Fitting a nanobody to the GTPase Der

The surface this nanobody covers is a patch of helices, short strand segments and loops on a G domain of Der, a GTPase from Mycobacterium tuberculosis. Nothing here is measured: all structures and binding effects are a model's predictions.

The target: PVVAVVGRPNVGKSTLVNRILGRREAVVQDIPGVTRDRVCYDALWTGRRFVVQDTGGWEPNAKGLQRLVAEQASVAMRTADAVILVVDAGVGATAADEAAARILLRSGKPVFLAANKVDSEKGESDAAALWSLGLGEPHAISAMHGRGVADLLDGVLAALPEVG

The starting nanobody: QVQLVETGGGLVQPGGSLRLSCTASGFTFNDFSMNWVRQAPGKGLEWLSGIKPRSDTTYYADSVKGRFTISRDNAKNTLYLQMNSLQPDDTAVYFCAKGNYYSGSDYRKYGRPIWGQGTQVTVSS

Folding the sequences together gives this model.
Amino acid sequence: PVVAVVGRPNVGKSTLVNRILGRREAVVQDIPGVTRDRVCYDALWTGRRFVVQDTGGWEPNAKGLQRLVAEQASVAMRTADAVILVVDAGVGATAADEAAARILLRSGKPVFLAANKVDSEKGESDAAALWSLGLGEPHAISAMHGRGVADLLDGVLAALPEVG
Amino acid sequence: QVQLVETGGGLVQPGGSLRLSCTASGFTFNDFSMNWVRQAPGKGLEWLSGIKPRSDTTYYADSVKGRFTISRDNAKNTLYLQMNSLQPDDTAVYFCAKGNYYSGSDYRKYGRPIWGQGTQVTVSS
């Protein structure tokens, strides 16, 4: 099964991916020219194997940020069994996040909204405001500190088809 | 099947109060966080309040804190929103929303939000 991770630059997407994979050197994130569209990694969580698809890891080109994130969501819709949309809770929902959410909603696939950078109790309300994206209850996490990531992944893995 | 039905909306004068109810069926109500969201005419969704499963832990948006109170009656599978000091800008359709809750199996059924059809609240002179 494939889990796609979608999000605009600087929301902590690379940090979350590294946390899922068992933490590596920080230099892995935002390597220009690494791939055209995506990079896939083998992952293991609580004895379950799956593939993490990182749909972006470079700076936007001439197309602009909203289009870039929408393209990530479109690729995920075609290729993944579940999608994690990462949003910076402190910044809130941007136009790019809204565009991605619209695409992901019509896909019919399990979508998990990860409200990242929640490191305090007050940050939980900031995360809850992301209900405005229409993706249901946001998962408040801190990819940097690992807070909430296990609960997020348990939910994601419960939504994946079994390997058969 | 999962169903959420909101009632209790209506017309109220500024400064007035209403209590909304949401009756749930088709899932184990006690295992999920429950939330109220609203949509004003021509506006996007706005989250108002949430309540965690099996606990008294409640959360409120700044816009309603102190005026609205969320509660649940697990014996009746019912979520409530007590709204006081209502003002014209509280006019909206109010929706009851089932949250995501880590309990293992329930994520497989509900990877997307589940809402009721909403109840209209109108605050006007």
């Amino acid at each position: 099964p494939v889990v796609a991770v979608v999000g605009r630059p600087n929301v902590g997407k690379s940090t979350l991916v590294n946390r899922i994979l068992g933490r590596r050197e920080a230099v892995v994130q935002d390597i220009p020219g690494v791939t055209r569209d995506r990079v896939c990694y083998d992952a293991l969580w609580t004895g379950r194997r799956f593939v993490v698809q990182d749909t972006g890891g470079w700076e936007p080109n001439a197309k602009g940020l909203q289009r870039l994130v929408a393209e990530q969501a479109s690729v995920a819709m075609r290729t993944a069994d579940a999608v994690i949309l990462v949003v910076d809770a402190g910044v809130g929902a941007t136009a790019a996040d809204e565009a991605a959410a619209r695409i992901l909603l019509r896909s019919g696939k399990p979508v998990f909204l990860a409200a990242n950078k929640v490191d305090s109790e007050k940050g939980e309300s900031d995360a809850a405001a992301l209900w405005s994206l229409g993706l249901g209850e946001p998962h408040a996490i801190s990819a940097m500190h690992g807070r909430g990531v296990a609960d997020l992944l348990d939910g994601v893995l419960a939504a994946l088809p079994e390997v058969g | 099947q999962v169903q959420l039905v909101e009632t209790g909306g209506g017309l109220v004068q500024p400064g007035g109060s209403l209590r909304l109810s949401c009756t749930a069926s088709g899932f184990t109500f006690n295992d999920f966080s429950m939330n109220w969201v609203r949509q004003a005419p021509g506006k996007g969704l706005e989250w108002l309040s949430g309540i965690k499963p099996r606990s008294d832990t409640t959360y409120y948006a700044d816009s309603v804190k102190g005026r609205f109170t969320i509660s649940r009656d697990n014996a009746k599978n019912t979520l409530y929103l007590q709204m006081n000091s209502l003002q014209p800008d509280d006019t909206a359709v109010y929706f009851c929303a089932k949250g995501n809750y880590y309990s293992g199996s329930d994520y497989r059924k509900y990877g997307r939000p589940i809402w009721g059809q909403g109840t209209q609240v109108t605050v006007s002179s």

Numbering runs sequentially along each chain. Initially, binder residues N35, V37, W47, A97 and W115 surround target W131, while binder S33 and N100 hydrogen-bond to target E137. CDR3, the third binding loop, also reaches target F112, D154 and G155. Each round mutates the parent sequence, meaning the best design so far.

1. Can I order D to W at position 106 and K to F at 109, both in CDR3, without worrying about losing binding? Yes, predicted binding holds about steady. Neither original residue has a lasting contact. In a shifted pose, the tryptophan meets target T46 and the phenylalanine meets target F112 and G155. These contacts bring no clear benefit, so the parent sequence stays.

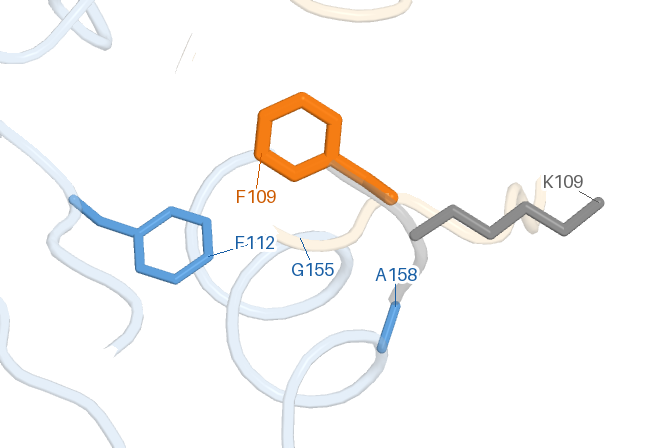
K to F at 109 near target F112, G155 and A158, with the old binder overlaid on the new pose (old side chain gray, new orange, target blue). Each close-up shows one of several predicted models, with close polar atoms joined by dashes; the description keeps to bonds found in a majority of the models.

2. Would N to S at position 100 in CDR3 be preferred over the parent sequence? No, the parent is predicted to bind better and stays. The asparagine hydrogen-bonds to target E137 through both backbone and side chain. Serine may be too short to do the same, but the model cannot place this variant reliably.

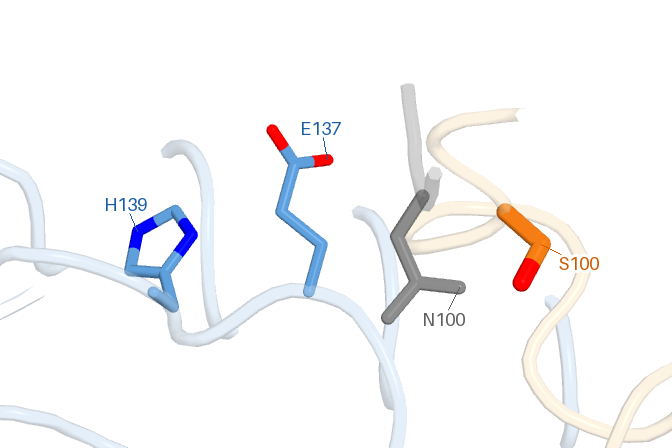
N to S at 100, with target E137 and H139.

3. How does a variant with Y to M at position 59 and D to W at 106 compare with the parent sequence? It is predicted to bind more tightly and becomes the parent. In CDR2, the tyrosine only grazes target E124, whereas flexible methionine settles against it. Position 106 has no stable contact before or after. Neither mutation can be credited alone.

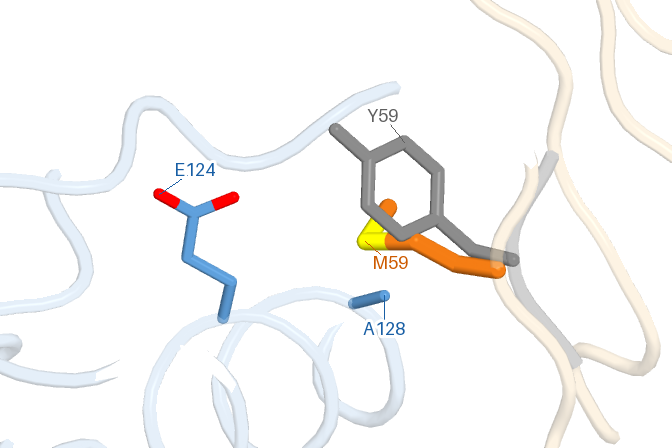
Y to M at 59, with target E124 and A128.

4. With N to G at position 100, Y to R at 102 and R to G at 108, all in CDR3, would the binder lose grip? Yes, its modelled grip loosens, and the parent stays. Glycine 100 keeps the backbone bond to target E137 but loses the side-chain bonds to E137 and H139. Position 102 leaves target D151, and 108 remains unengaged. The lost bonds may outweigh a new salt bridge to target E124.

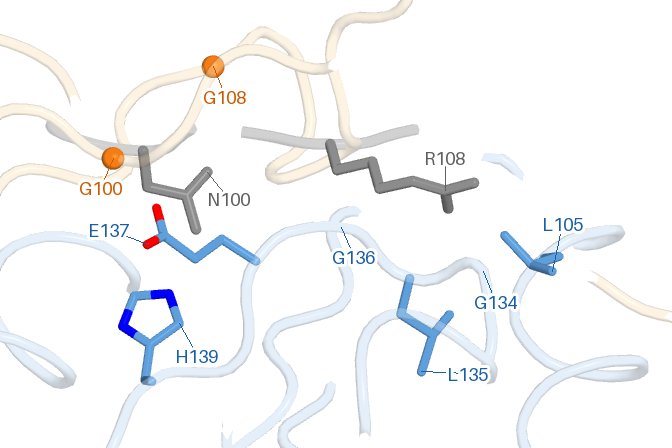
N to G at 100 and R to G at 108, with target L105, L135, E137 and H139.

5. Would skipping R to M at position 108 with K to Y at 109 mean missing a better binder? No, predicted binding declines, so both are dropped. Previously almost idle, these positions now engage: methionine lies against target F112 and the helix around G155, and tyrosine bonds to the backbone of target L135 and G136. However, the pose moves and binder N100 loses its side-chain bonds, possibly a greater cost.

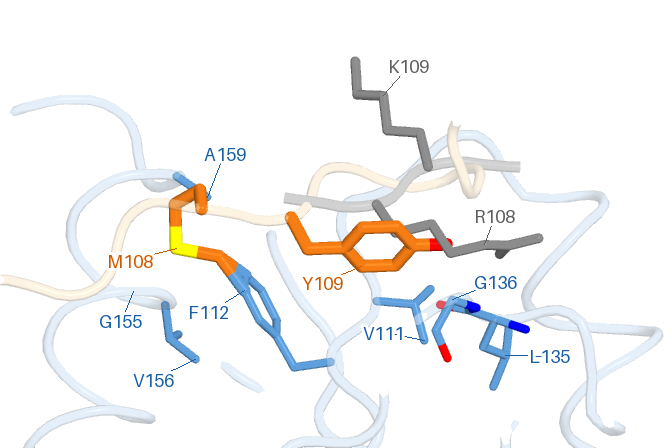
R to M at 108 and K to Y at 109, overlaid near target F112, L135, G136 and G155.

6. Does S to R at position 105 in CDR3 leave the target bound more firmly? No, far less firmly in the prediction, and the parent stays. The serine has no regular partner and the variant finds no trustworthy pose, so contacts cannot explain the drop.

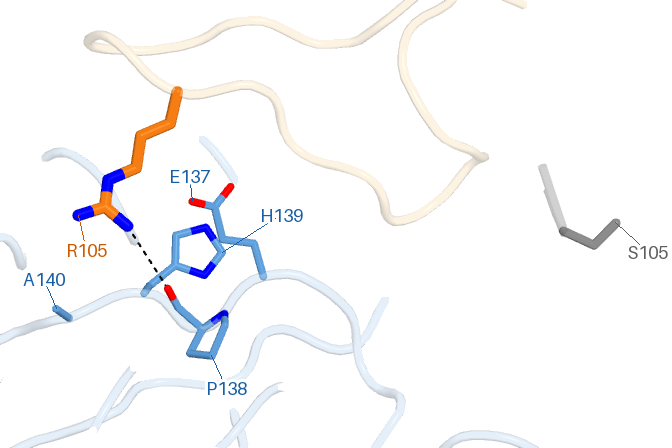
S to R at 105, overlaid near target E137, P138, H139 and A140.

7. Can I safely order F to V at position 29, R to P at 108 and K to F at 109? Yes, binding is expected to improve, and this becomes the parent. Position 29, in CDR1, stays off the interface. As the pose shifts, proline rests on target P110 and F112, where arginine had no partner. The lysine only brushed target G108; phenylalanine meets target L105 and L135 and forms a backbone-to-backbone hydrogen bond with V111. Nonpolar rings plausibly suit this greasy patch, though the mutations are tested together.

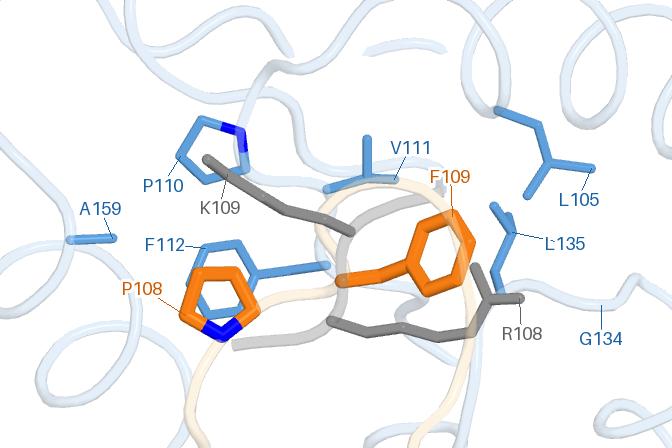
K to F at 109 and R to P at 108, with target L105, P110, V111, F112 and L135.

8. Would M to Y at position 59, N to G at 100 and P to G at 108 be preferred? No, the parent is predicted to bind far better and stays. Tyrosine adds a hydrogen bond to target E124, but glycine 100 hardly reaches target E137, and glycine 108 abandons target P110 and F112. Binder F109 also loses its backbone bond. Two glycines may leave CDR3 too flexible.

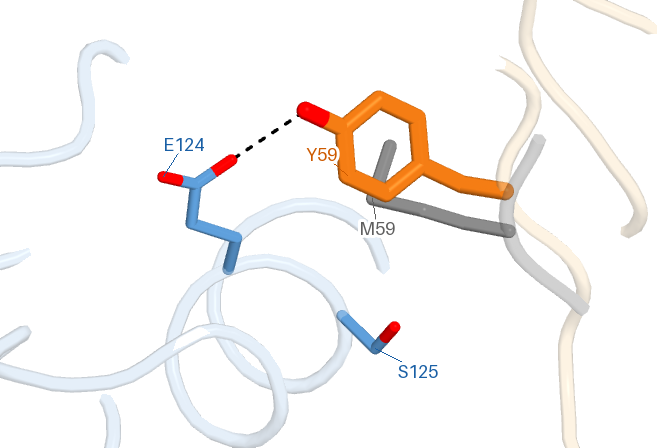
M to Y at 59, with target E124 and S125.

9. How does S to R at position 105 compare with the current parent sequence? It binds slightly more tightly in the model and is carried forward. Unlike the unengaged serine, arginine lies along target D154, G155 and A158, where its charge may suit the acidic helix. The contrast with round 6 suggests that this mutation depends on those adopted in round 7.

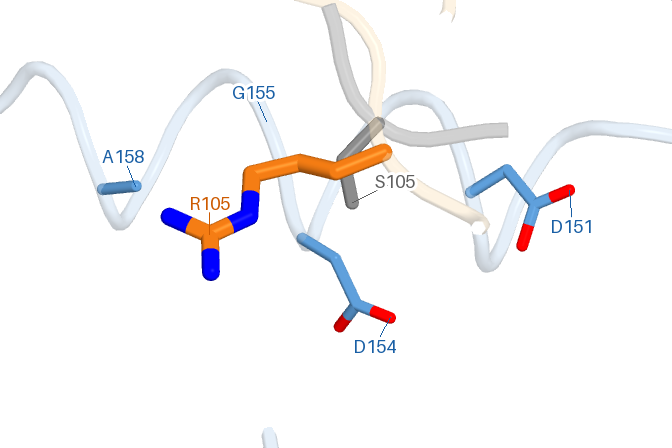
S to R at 105, with target D151, D154, G155 and A158.

10. Would N to Y at position 35, G to N at 99 and P to L at 108 cost the binder its grip? Yes, predicted grip loosens greatly, and none is kept. In the parent, N35 in CDR1 touches target W131, G99 in CDR3 skims target W131 and E137, and the proline covers target P110 and F112. Larger residues may crowd these sites, but the variant's pose is too uncertain to tell.

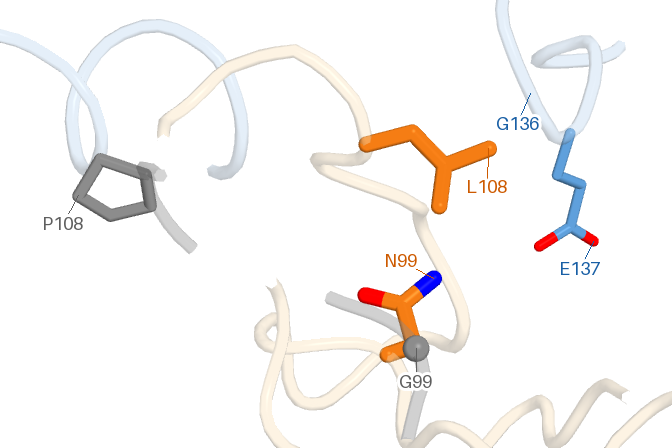
P to L at 108 and G to N at 99, overlaid near target G136 and E137.

11. Would dropping W to D at position 106 from the panel mean missing a better binder? No, computed binding is about the same, so tryptophan stays. It now spans target F112, E137, P138, H139 and D151, while aspartate holds nothing steadily. Contacts gained in the shifted pose, including binder Y107 against target F112, may compensate.

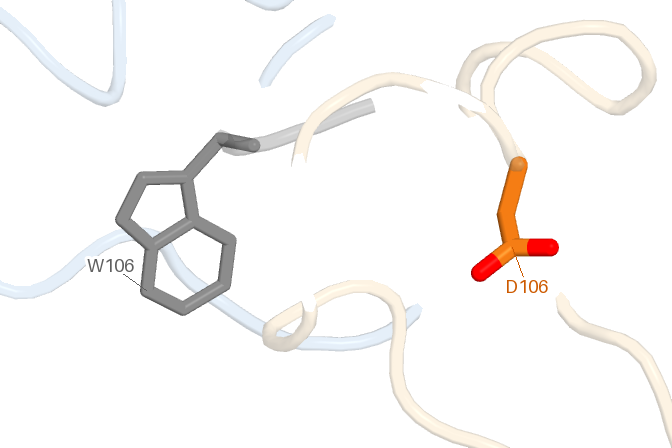
W to D at 106, overlaid, with no target residue close enough to draw.

12. Do N to Y at position 35, R to H at 105 and P to V at 108 hold the target more firmly? No, far less firmly by prediction, and the parent stays. Tyrosine keeps contact with target W131 and bonds to E137, but binder S33 loses its own bond there. Histidine leaves the target helix, and valine leaves target P110 and F112. The blame cannot be apportioned.

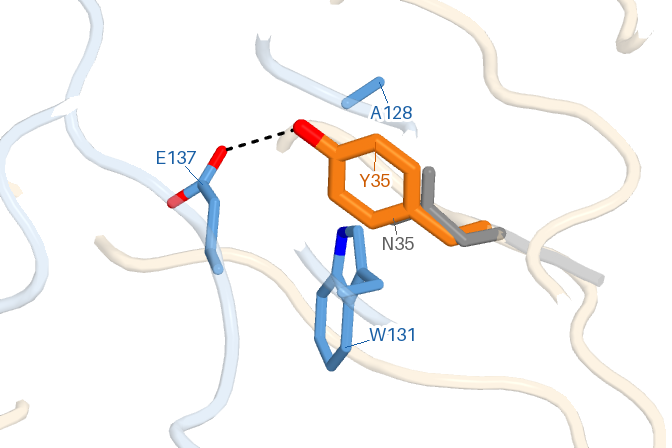
N to Y at 35, with target A128, W131 and E137.

13. Can I order W to Y at position 106, P to G at 108 and Y to L at 110 without risking binding? No, predicted binding falls sharply, and all are discarded. Tyrosine 106 bonds to the backbone of target E137 but covers less than tryptophan. Leucine keeps target P110, loses target K109 and gains a backbone bond to V111. Glycine again gives up the proline's contacts, which may contribute.

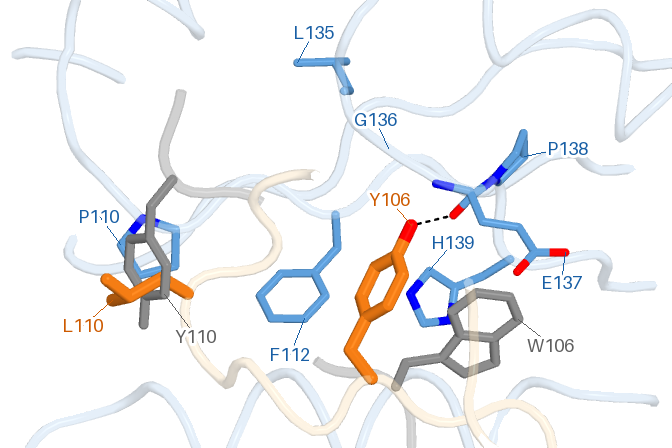
W to Y at 106 and Y to L at 110, with target P110, F112, E137 and H139.

14. Would N to G at position 100 with W to G at 106 be preferred? No, the model favors the parent, which stays. The backbone bond from position 100 to target E137 survives, but the asparagine's packing disappears and the tryptophan's broad footprint shrinks to a glancing touch. Given round 11, the missing asparagine or added flexibility may matter more than the missing ring.

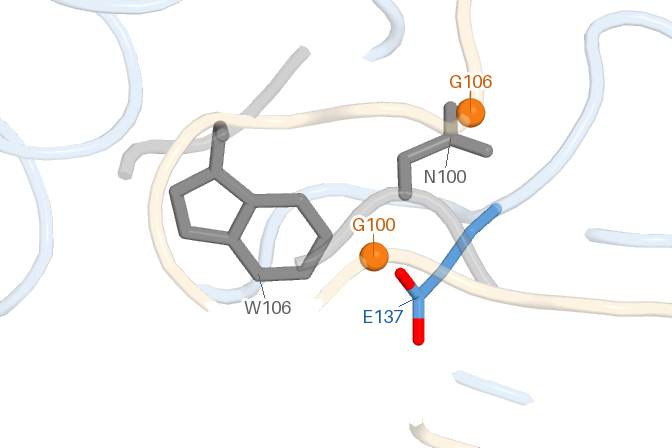
W to G at 106 and N to G at 100, overlaid near target E137.

15. How does P to G at position 108 alone compare with the parent sequence? It is predicted to bind more weakly, so proline stays. Contact with target P110 and F112 vanishes and the pose moves. This isolates the proline's advantage over glycine, probably a mix of nonpolar packing and a stiffer loop.

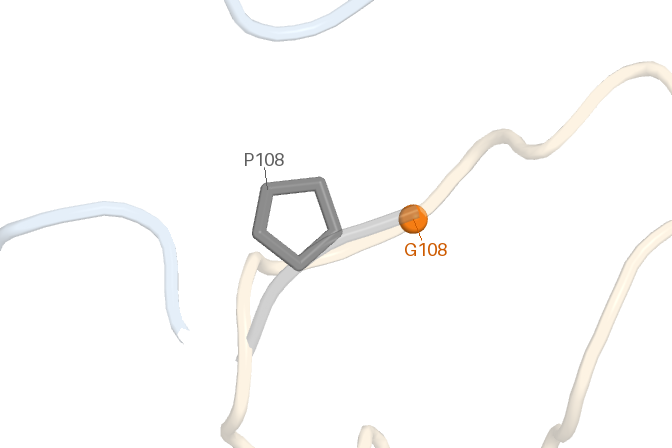
P to G at 108, overlaid, with no target residue close enough to draw.

The best design comes from round 9, with V29, M59, R105, W106, P108 and F109 as its new residues. It is predicted to bind far better than the start, with moderate confidence in the modelled interface.

Its sequence: QVQLVETGGGLVQPGGSLRLSCTASGFTVNDFSMNWVRQAPGKGLEWLSGIKPRSDTTMYADSVKGRFTISRDNAKNTLYLQMNSLQPDDTAVYFCAKGNYYSGRWYPFYGRPIWGQGTQVTVSS

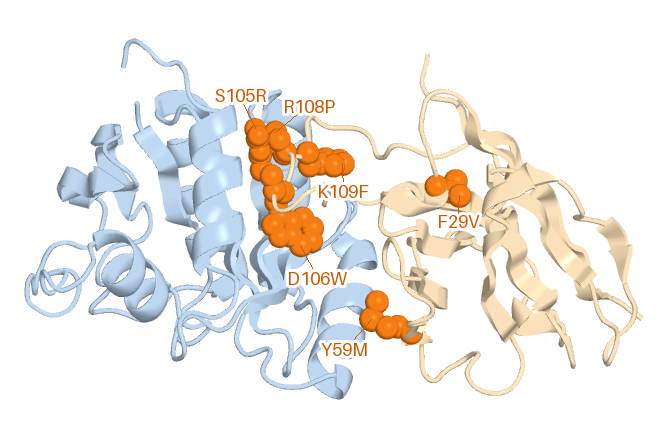
The final complex, with the target pale blue, the binder pale orange and mutated side chains as orange spheres.

The predictions favor a binder that cups target W131 with N35, V37, W47 and A97, and offers target E137 hydrogen bonds from the small polar residues S33 and N100. Target E124 takes a salt bridge from binder K52 and packing from M59. Along CDR3, they favor proline at 108 and aromatic rings at 109 and 110 against the target's nonpolar patch around L105, P110 and F112. With that loop in place, arginine at 105 adds a little beside the acidic helix, while tryptophan at 106 is replaceable by aspartate despite its broad contact. They argue against shrinking binder N100 or replacing binder P108, and perhaps against tyrosine at 35, which is only tested alongside other mutations.